Scientist: The target is bacterioferritin (cytochrome b1) from Clostridia, with this sequence: MNTTKAPIEELNAYLKGEYMAIDSYKKYINKATDPAVKADLECILQDHTRHAQLIADRIRQLGGEPAQSVDLMGKMGQLMNSIKNITEKSDVEICQEACYWEEQGSKMGMEVVKGDLDPTSCALIKDIYAKDMEHIDKLKKHIEYKNL

The starting minibinder is: LEELIEELLRIAALLREFASLRPRSRRQRRLSRRIFRRLSRLVDRVMPIVRANPDGEDEDANRFFARVAAIMQSREFGHLFMLLFMFGDPSDD

Folding the sequences together gives this model.
């Protein structure tokens, strides 16, 4: 009889996916050089940040405790950023990487939440998913433009 | 430095085991706590080496970092990492 616990666990899994995206986009922005690419990456970062806040608020509304950002994630990002000579990427490569992980993260997020979400939480996640698909389109424009 | 690469490869093997276990099972959660702990310790051991080579002049350190990056930035490791962070239990207990 833990119907509220199951939605909270699913929402927290999704929230952790948003934390991963936030950390990733901070790295992408730091490495990108084209102002137009940086601007789109910053817009996407803002969307993921807002989505994390909405999910955390929903968890609280259900009486749960939102997952916290994992210290290890930040430590690993700091490590990889400190390895300067080995991790250089062009703006096209950054957008390709972001597009790939946005697609993979969105697919995994939707598989996680198909099960046991209440209708209100399900509607929230569907709205967030739709916004994430728009990010893919935005990133692809930078990939396709450069390939010409 | 080879010891640290071996530990990273062992962690990758544990991640593959984690991914093979029943989702949200008690065994999967216990294994995830072990993986988080070992990975955190590995990062703590590697970071001083990075900081000791700020200009990228140490060839041995650079070869080590190339191996670390090749493993950690691979798509396989990235997928396993996503699973760990989304479904794992980062608690110290």
């Amino acid at each position: 009889m833990n119907t509220t616990k199951a939605p909270i666990e699913e929402l927290n899994a999704y929230l952790k996916g948003e934390y991963m995206a936030i950390d990733s986009y901070k790295k992408y922005i730091n490495k990108a050089t084209d102002p137009a690419v940086k601007a789109d990456l910053e817009c996407i970062l803002q969307d993921h940040t807002r989505h994390a806040q909405l999910i955390a608020d929903r968890i609280r509304q259900l009486g749960g405790e939102p997952a916290q950002s994992v210290d290890l994630m930040g430590k690993m990002g700091q490590l990889m950023n400190s390895i300067k000579n080995i991790t250089e990427k062009s703006d096209v490569e950054i957008c390709q990487e972001a597009c790939y992980w946005e697609e993979q993260g969105s697919k995994m997020g939707m598989e996680v939440v198909k099960g046991d979400l209440d209708p209100t939480s399900c509607a929230l996640i569907k709205d967030i998913y739709a916004k994430d698909m728009e990010h893919i389109d935005k990133l692809k424009k930078h990939i396709e433009y450069k390939n010409l | 430095l080879e010891e640290l690469i071996e530990e990273l490869l062992r962690i990758a093997a544990l991640l593959r085991e984690f991914a093979s276990l029943r989702p949200r099972s008690r065994r999967q959660r216990r294994l995830s706590r072990r993986i988080f702990r070992r990975l955190s310790r590995l990062v703590d051991r590697v970071m001083p080496i990075v900081r000791a080579n700020p200009d990228g002049e140490d060839e041995d350190a650079n070869r080590f970092f190339a191996r670390v990056a090749a493993i950690m930035q691979s798509r396989e490791f990235g997928h396993l990492f996503m699973l760990l962070f989304m479904f794992g239990d980062p608690s110290d207990d």

Colleague: Every structure and outcome here is predicted, and none comes from measurement.

Scientist: Is the variant with Val43 to Ile, Val46 to Ile, Met82 to Lys and Phe87 to Met a weaker or stronger partner for the target?

Colleague: Much weaker, the prediction says. In binder helix 4, Lys82 loses methionine's contacts with target Gln104 and Gly105, and Met87 loses the ring's packing on target Ala13 and Met108. Both isoleucines in helix 2 keep the valines' contacts, so the likelier costs are the missing ring and a charge among hydrophobic residues.

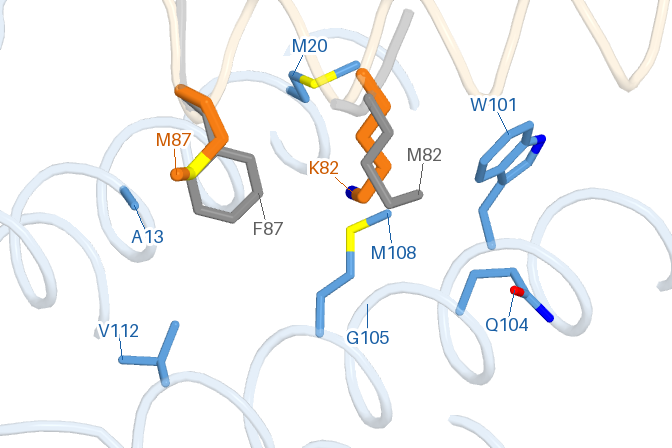
Met82 to Lys and Phe87 to Met near target Ala13, Trp101 and Met108, with old side chains gray, new ones orange and target residues blue. Only one of the repeated predictions is pictured each time, with dashes for its possible hydrogen bonds; a bond that most other predictions lack is treated as absent in the text.

Scientist: With Phe81 to Tyr and Phe85 to Ile, would the binder hold on more firmly?

Colleague: Yes, more firmly, as modelled. In helix 4, Tyr81 keeps target Met76 and adds Met20. The smaller Ile85 stays on target Met20 and Val70 while leaving Leu72 and Met73. The pair may fit this hydrophobic patch better than two phenylalanines. This variant becomes the parent for further changes.

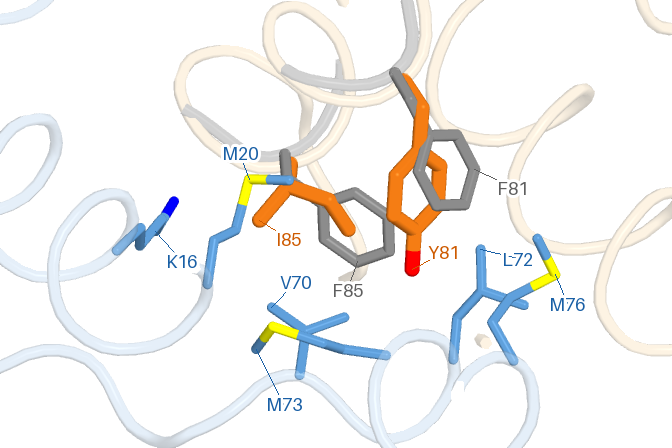
Phe81 to Tyr and Phe85 to Ile near target Met20, Val70 and Met76.

Scientist: Does a variant with Val43 to Ala and Ala69 to Ile gain or lose affinity against that parent?

Colleague: It loses a great deal of predicted affinity. Ala43 keeps valine's partners and Ile69, in helix 3, settles on target Ile83, but binder Phe36 and Leu39 both leave target Leu72. Shrinking position 43 may shift helix 2.

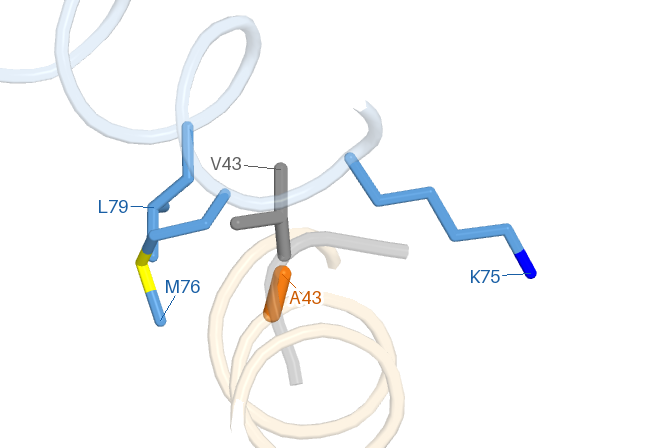
Val43 to Ala near target Lys75, Met76 and Leu79.

Scientist: Is combining Val43 to Leu, Val50 to Ala, Met72 to Leu and Leu83 to Arg harmful or helpful?

Colleague: Helpful, by the prediction, and all four enter the parent. Leu43 keeps target Lys75 and Met76 but leaves Leu79, Ala50 only grazes target Ser82, and binder Leu72 retains just target Met76. Arg83 still lies against target Met108, and binder Met47 gains target Gln78. These mostly reduced contacts don't explain the improvement.

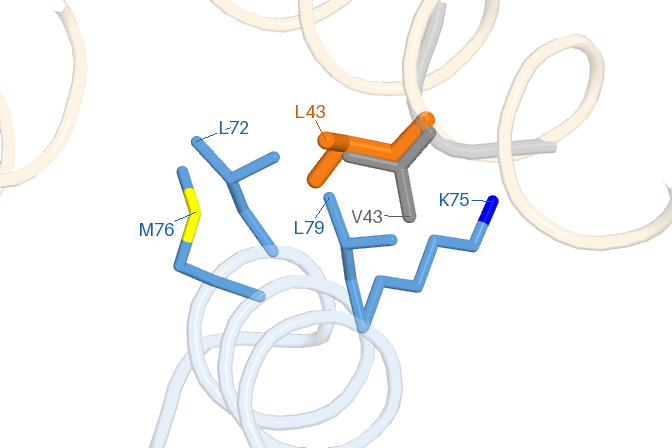
Val43 to Leu near target Lys75, Met76 and Leu79.

Scientist: Should I prioritize making a variant with Leu39 to Val, Phe65 to Tyr, His79 to Ile and Met82 to Trp?

Colleague: No, predicted binding falls. Ile79 cannot form histidine's hydrogen bond to target Tyr100, and both it and the bulky Trp82 lose target Gln104. In helix 3, Tyr65 loses target Ile86, while Val39 in helix 2 keeps its contact. Any of those losses could matter.

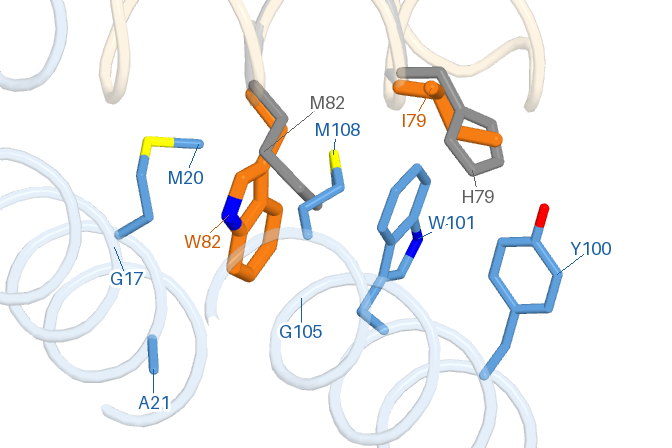
Met82 to Trp and His79 to Ile near target Met20, Tyr100 and Trp101.

Scientist: Could Leu43 to Val, Pro54 to Ala, Gly78 to Gln and Ile85 to Phe weaken the interaction?

Colleague: Yes, they are expected to. Val43 trades target Met76 for Leu79, and Ala54 loses a faint loop contact with target Asn85. Gln78 packs against target Trp101 and Phe85 adds target Lys16, so extra contacts need not mean a better fit.

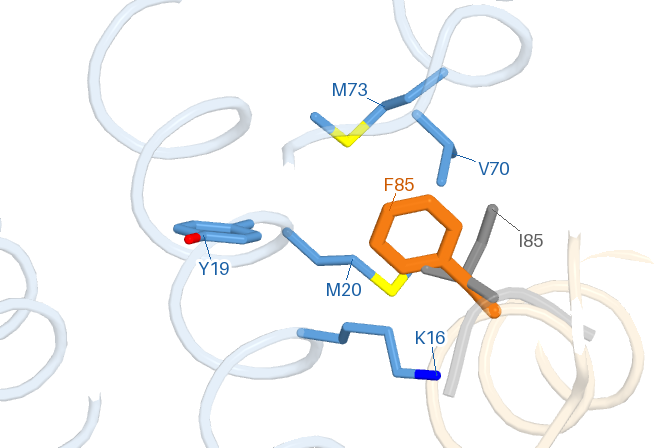
Ile85 to Phe near target Lys16, Met20, Val70 and Met73.

Scientist: Do Arg24 to Lys, Ala69 to Pro, Leu72 to Gln and Gly78 to Glu make the binder a weaker or stronger partner?

Colleague: Far weaker, as computed. In a binder loop, Lys24 pairs with target Glu10 and Asp116 instead of Glu9. Gln72 leaves target Met76, and although Glu78 meets target Trp101, binder His79 loses that residue and its hydrogen bond to target Tyr100. Proline, lacking a backbone amide hydrogen, may also distort helix 3.

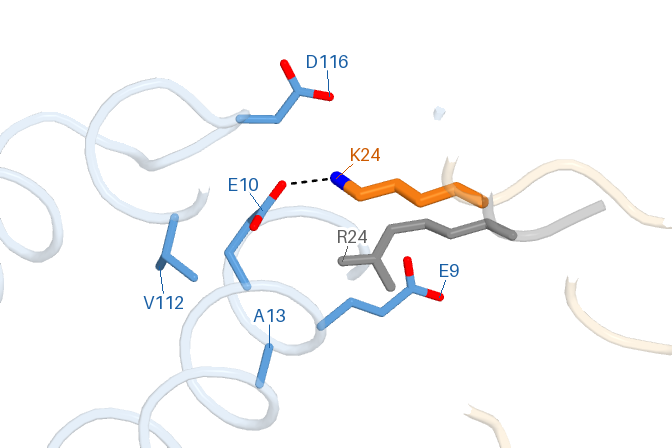
Arg24 to Lys near target Glu9, Glu10 and Asp116.

Scientist: Would the binder grip more firmly with Phe36 to Ile, Leu39 to Asp, Asn62 to Gln and Met86 to Gln?

Colleague: No, far less firmly in the model. Ile36 and Asp39 hardly reach target Leu72, and Gln86 gives up methionine's packing on target Gly17 and Met108. Binder Phe87 loses contacts too. Polar side chains probably suit these nonpolar spots poorly, and Gln62 reaching target Ile86 does not compensate.

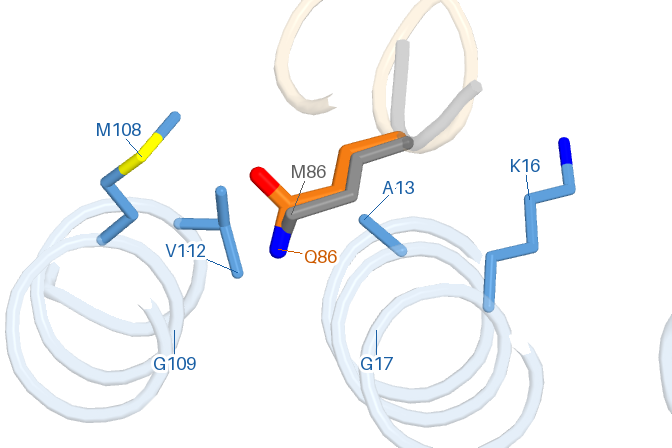
Met86 to Gln near target Gly17 and Met108.

Scientist: Explain whether affinity rises or falls with Leu43 to Ile, Ala50 to Met, Phe65 to Tyr and Phe87 to Tyr.

Colleague: Predicted affinity falls. Ile43 adds target Leu79, and Met50 rests on target Ser82 and Ile83. However, Tyr65 loses target Ile83 and Ile86, and Tyr87 loses target Val112. The added hydroxyls may be awkward against those aliphatic side chains.

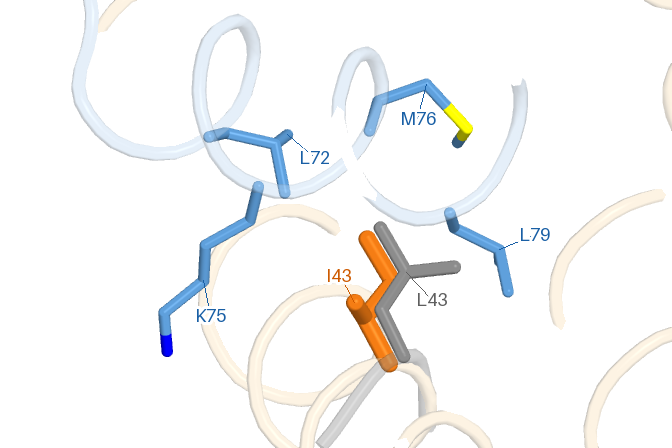
Leu43 to Ile near target Lys75, Met76 and Leu79.

Scientist: Is Leu43 to Val with Tyr81 to Val harmful or helpful?

Colleague: Harmful, the model suggests. Tyr81 spans target Met20, Leu72 and Met76, whereas the short Val81 merely brushes Met76. Binder positions 43 and 72 also lose target Met76, so uncovering that methionine is a plausible cause.

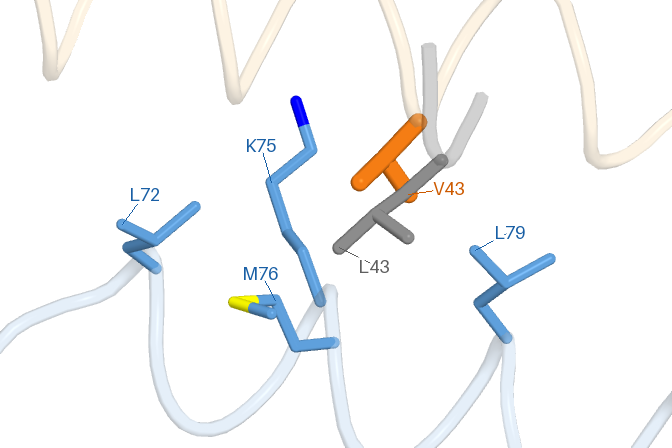
Leu43 to Val near target Lys75, Met76 and Leu79.

Scientist: Does Ser40 to Lys with Pro90 to Ile deserve priority?

Colleague: No, computed binding drops. In helix 2, Ser40 hydrogen bonds to target Lys75. Lys40 replaces that bond with packing on target Leu72 and Lys75, and the like charges may repel. In the binder's tail, Ile90 gains packing on target Lys16 and Val70, but nearby Phe87 leaves target Ala13.

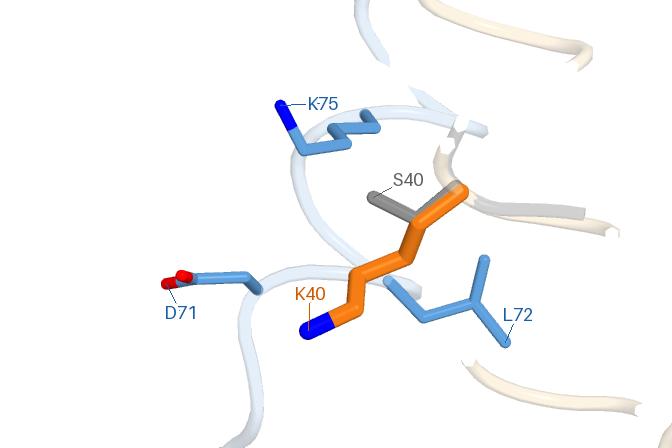
Ser40 to Lys near target Asp71, Leu72 and Lys75.

Scientist: Could Arg24 to His and Phe36 to Leu weaken the interaction?

Colleague: Yes, weakening is predicted. His24 still touches target Glu9 but, being mostly uncharged, loses the salt bridge. Leu36 stays on target Leu72 with a smaller side chain. Either replacement could be responsible.

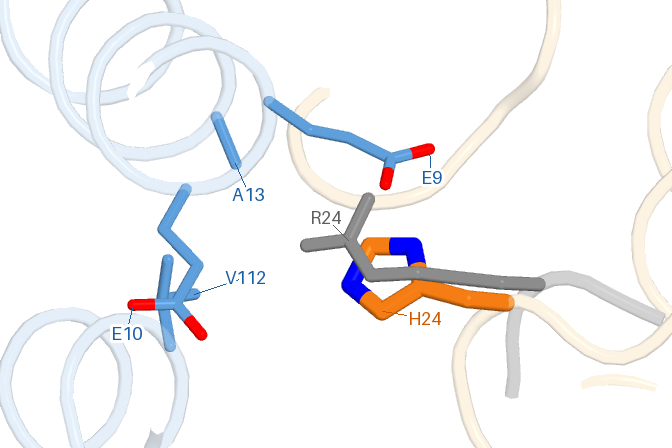
Arg24 to His near target Glu9 and Glu10.

Scientist: Is the variant with Arg24 to Tyr, Leu39 to Phe, Arg75 to Tyr and Phe87 to Val a weaker or stronger partner?

Colleague: Neither, by the prediction, so the parent stays. Tyr24 exchanges the salt bridge for packing on target Glu10 and Ala13 and a hydrogen bond to the target's Val112 backbone. Phe39 adds target Met76, Tyr75 keeps target Tyr100, and Val87 loses nearly all contact. Gains and losses may cancel.

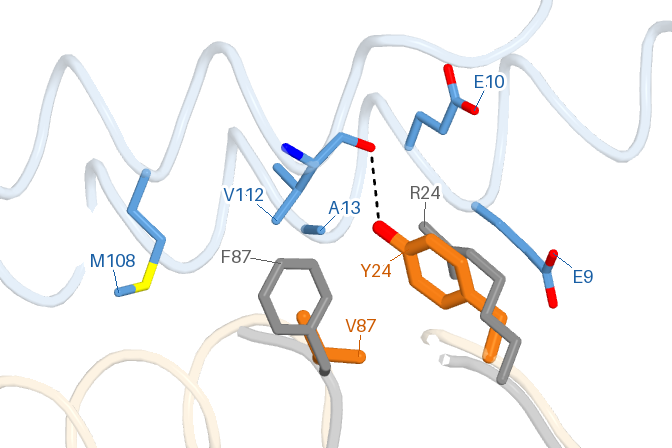
Arg24 to Tyr and Phe87 to Val near target Glu10, Ala13 and Val112.

Scientist: Would Arg24 to Ala, Leu43 to Met, Ala50 to Phe and Asn62 to Asp give a firmer hold?

Colleague: No, the modelled hold is much looser. Ala24 loses the salt bridge to target Glu9 and, unlike tyrosine, offers nothing in exchange, which may contribute. Asp62 loses a slight contact with target Ile86. Met43 reaching target Leu79 and Phe50 reaching target Ser82 do not rescue the variant.

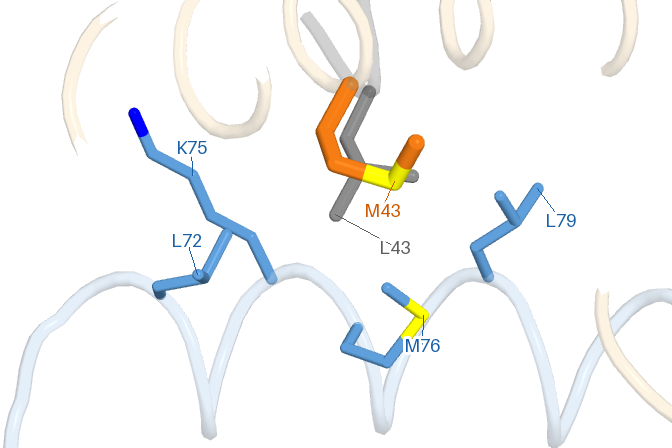
Leu43 to Met near target Lys75, Met76 and Leu79.

Scientist: Is affinity gained or lost with Ser40 to Met, Arg75 to Val, Ile85 to Leu and Phe87 to Ile?

Colleague: A large loss is predicted. In the parent, these positions engage target residues including Lys75, Tyr100, Met20 and Met108. The variant cannot be placed reliably on the target, so its contacts offer no explanation.

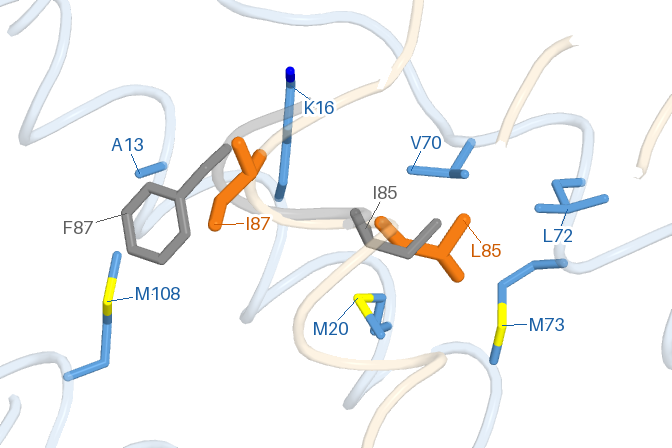
Ile85 to Leu and Phe87 to Ile with target Ala13, Met20, Val70 and Met108.

Scientist: Does Leu43 to Tyr with Arg75 to Tyr harm or help?

Colleague: It harms predicted binding. Tyr43 hydrogen bonds to target Gln78 but leaves Met76, and binder Asp44 loses its salt bridge to target Lys75. Tyr75 keeps target Tyr100, so a poor fit of the ring at 43 seems the likelier cause.

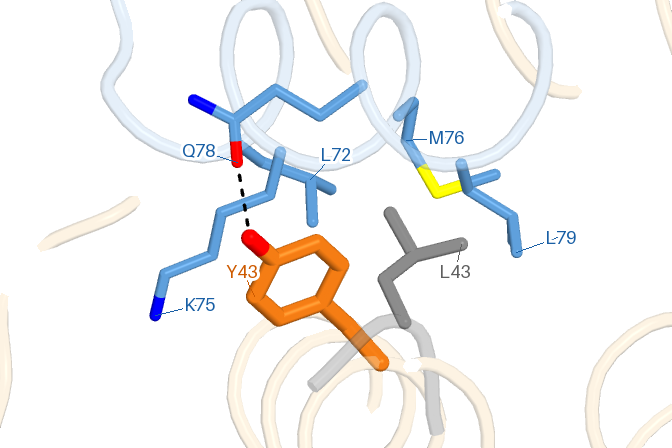
Leu43 to Tyr near target Lys75, Met76 and Gln78.

Scientist: Should I prioritize Gly78 to Val with Met86 to Ser?

Colleague: No, expected binding falls sharply. Val78 packs against target Trp101, but the small, polar Ser86 loses target Gly17 and scarcely reaches Met108. Binder Met82 and Arg83 also leave target Met108, suggesting that Met86 helps seat helix 4.

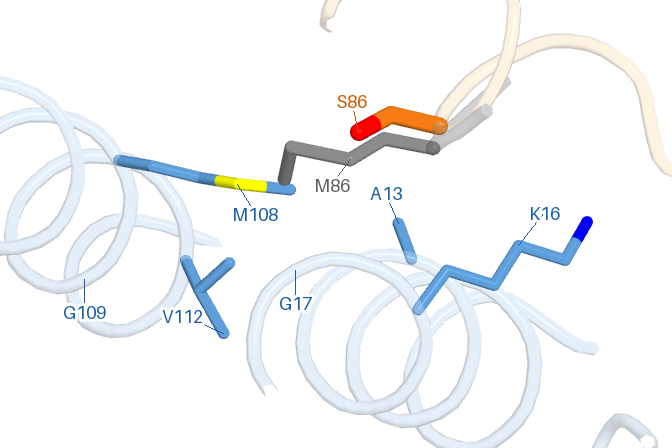
Met86 to Ser near target Ala13, Gly17 and Met108.

Scientist: Which design comes out best overall?

Colleague: The parent carrying Val43 to Leu, Val50 to Ala, Met72 to Leu, Phe81 to Tyr, Leu83 to Arg and Phe85 to Ile, which is predicted to be far better than the start: LEELIEELLRIAALLREFASLRPRSRRQRRLSRRIFRRLSRLLDRVMPIARANPDGEDEDANRFFARVAAILQSREFGHLYMRLIMFGDPSDD

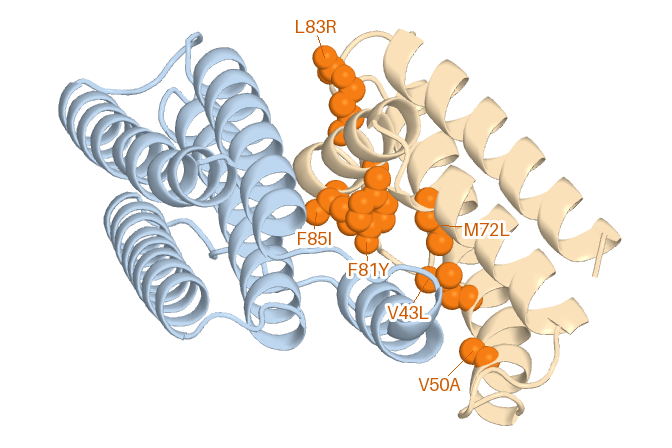
The final complex, with the target pale blue, the binder pale orange and side chains that differ from the start as orange spheres.

Scientist: What does this target want from a binder?

Colleague: No replacement appears alone, so each preference is an inference. The predictions favor a largely hydrophobic helix 4, with Tyr81, Met82 and Ile85 around target Met20, and Met82, Met86 and Phe87 around target Met108. They favor binder Phe36 and Leu39 on target Leu72, binder Leu43 and Leu72 on target Met76, and binder Phe65 on target Ile83 and Ile86.

The favored polar contacts are binder Ser40 and Asp44 with target Lys75, His79 with target Tyr100, and Arg24 with target Glu9, although tyrosine at 24 is tolerated in one combination. The predictions disfavor variants that put polar or charged side chains at binder positions 39, 72, 82 or 86, lysine at 40, tyrosine at 43 or 65, or proline within helix 3.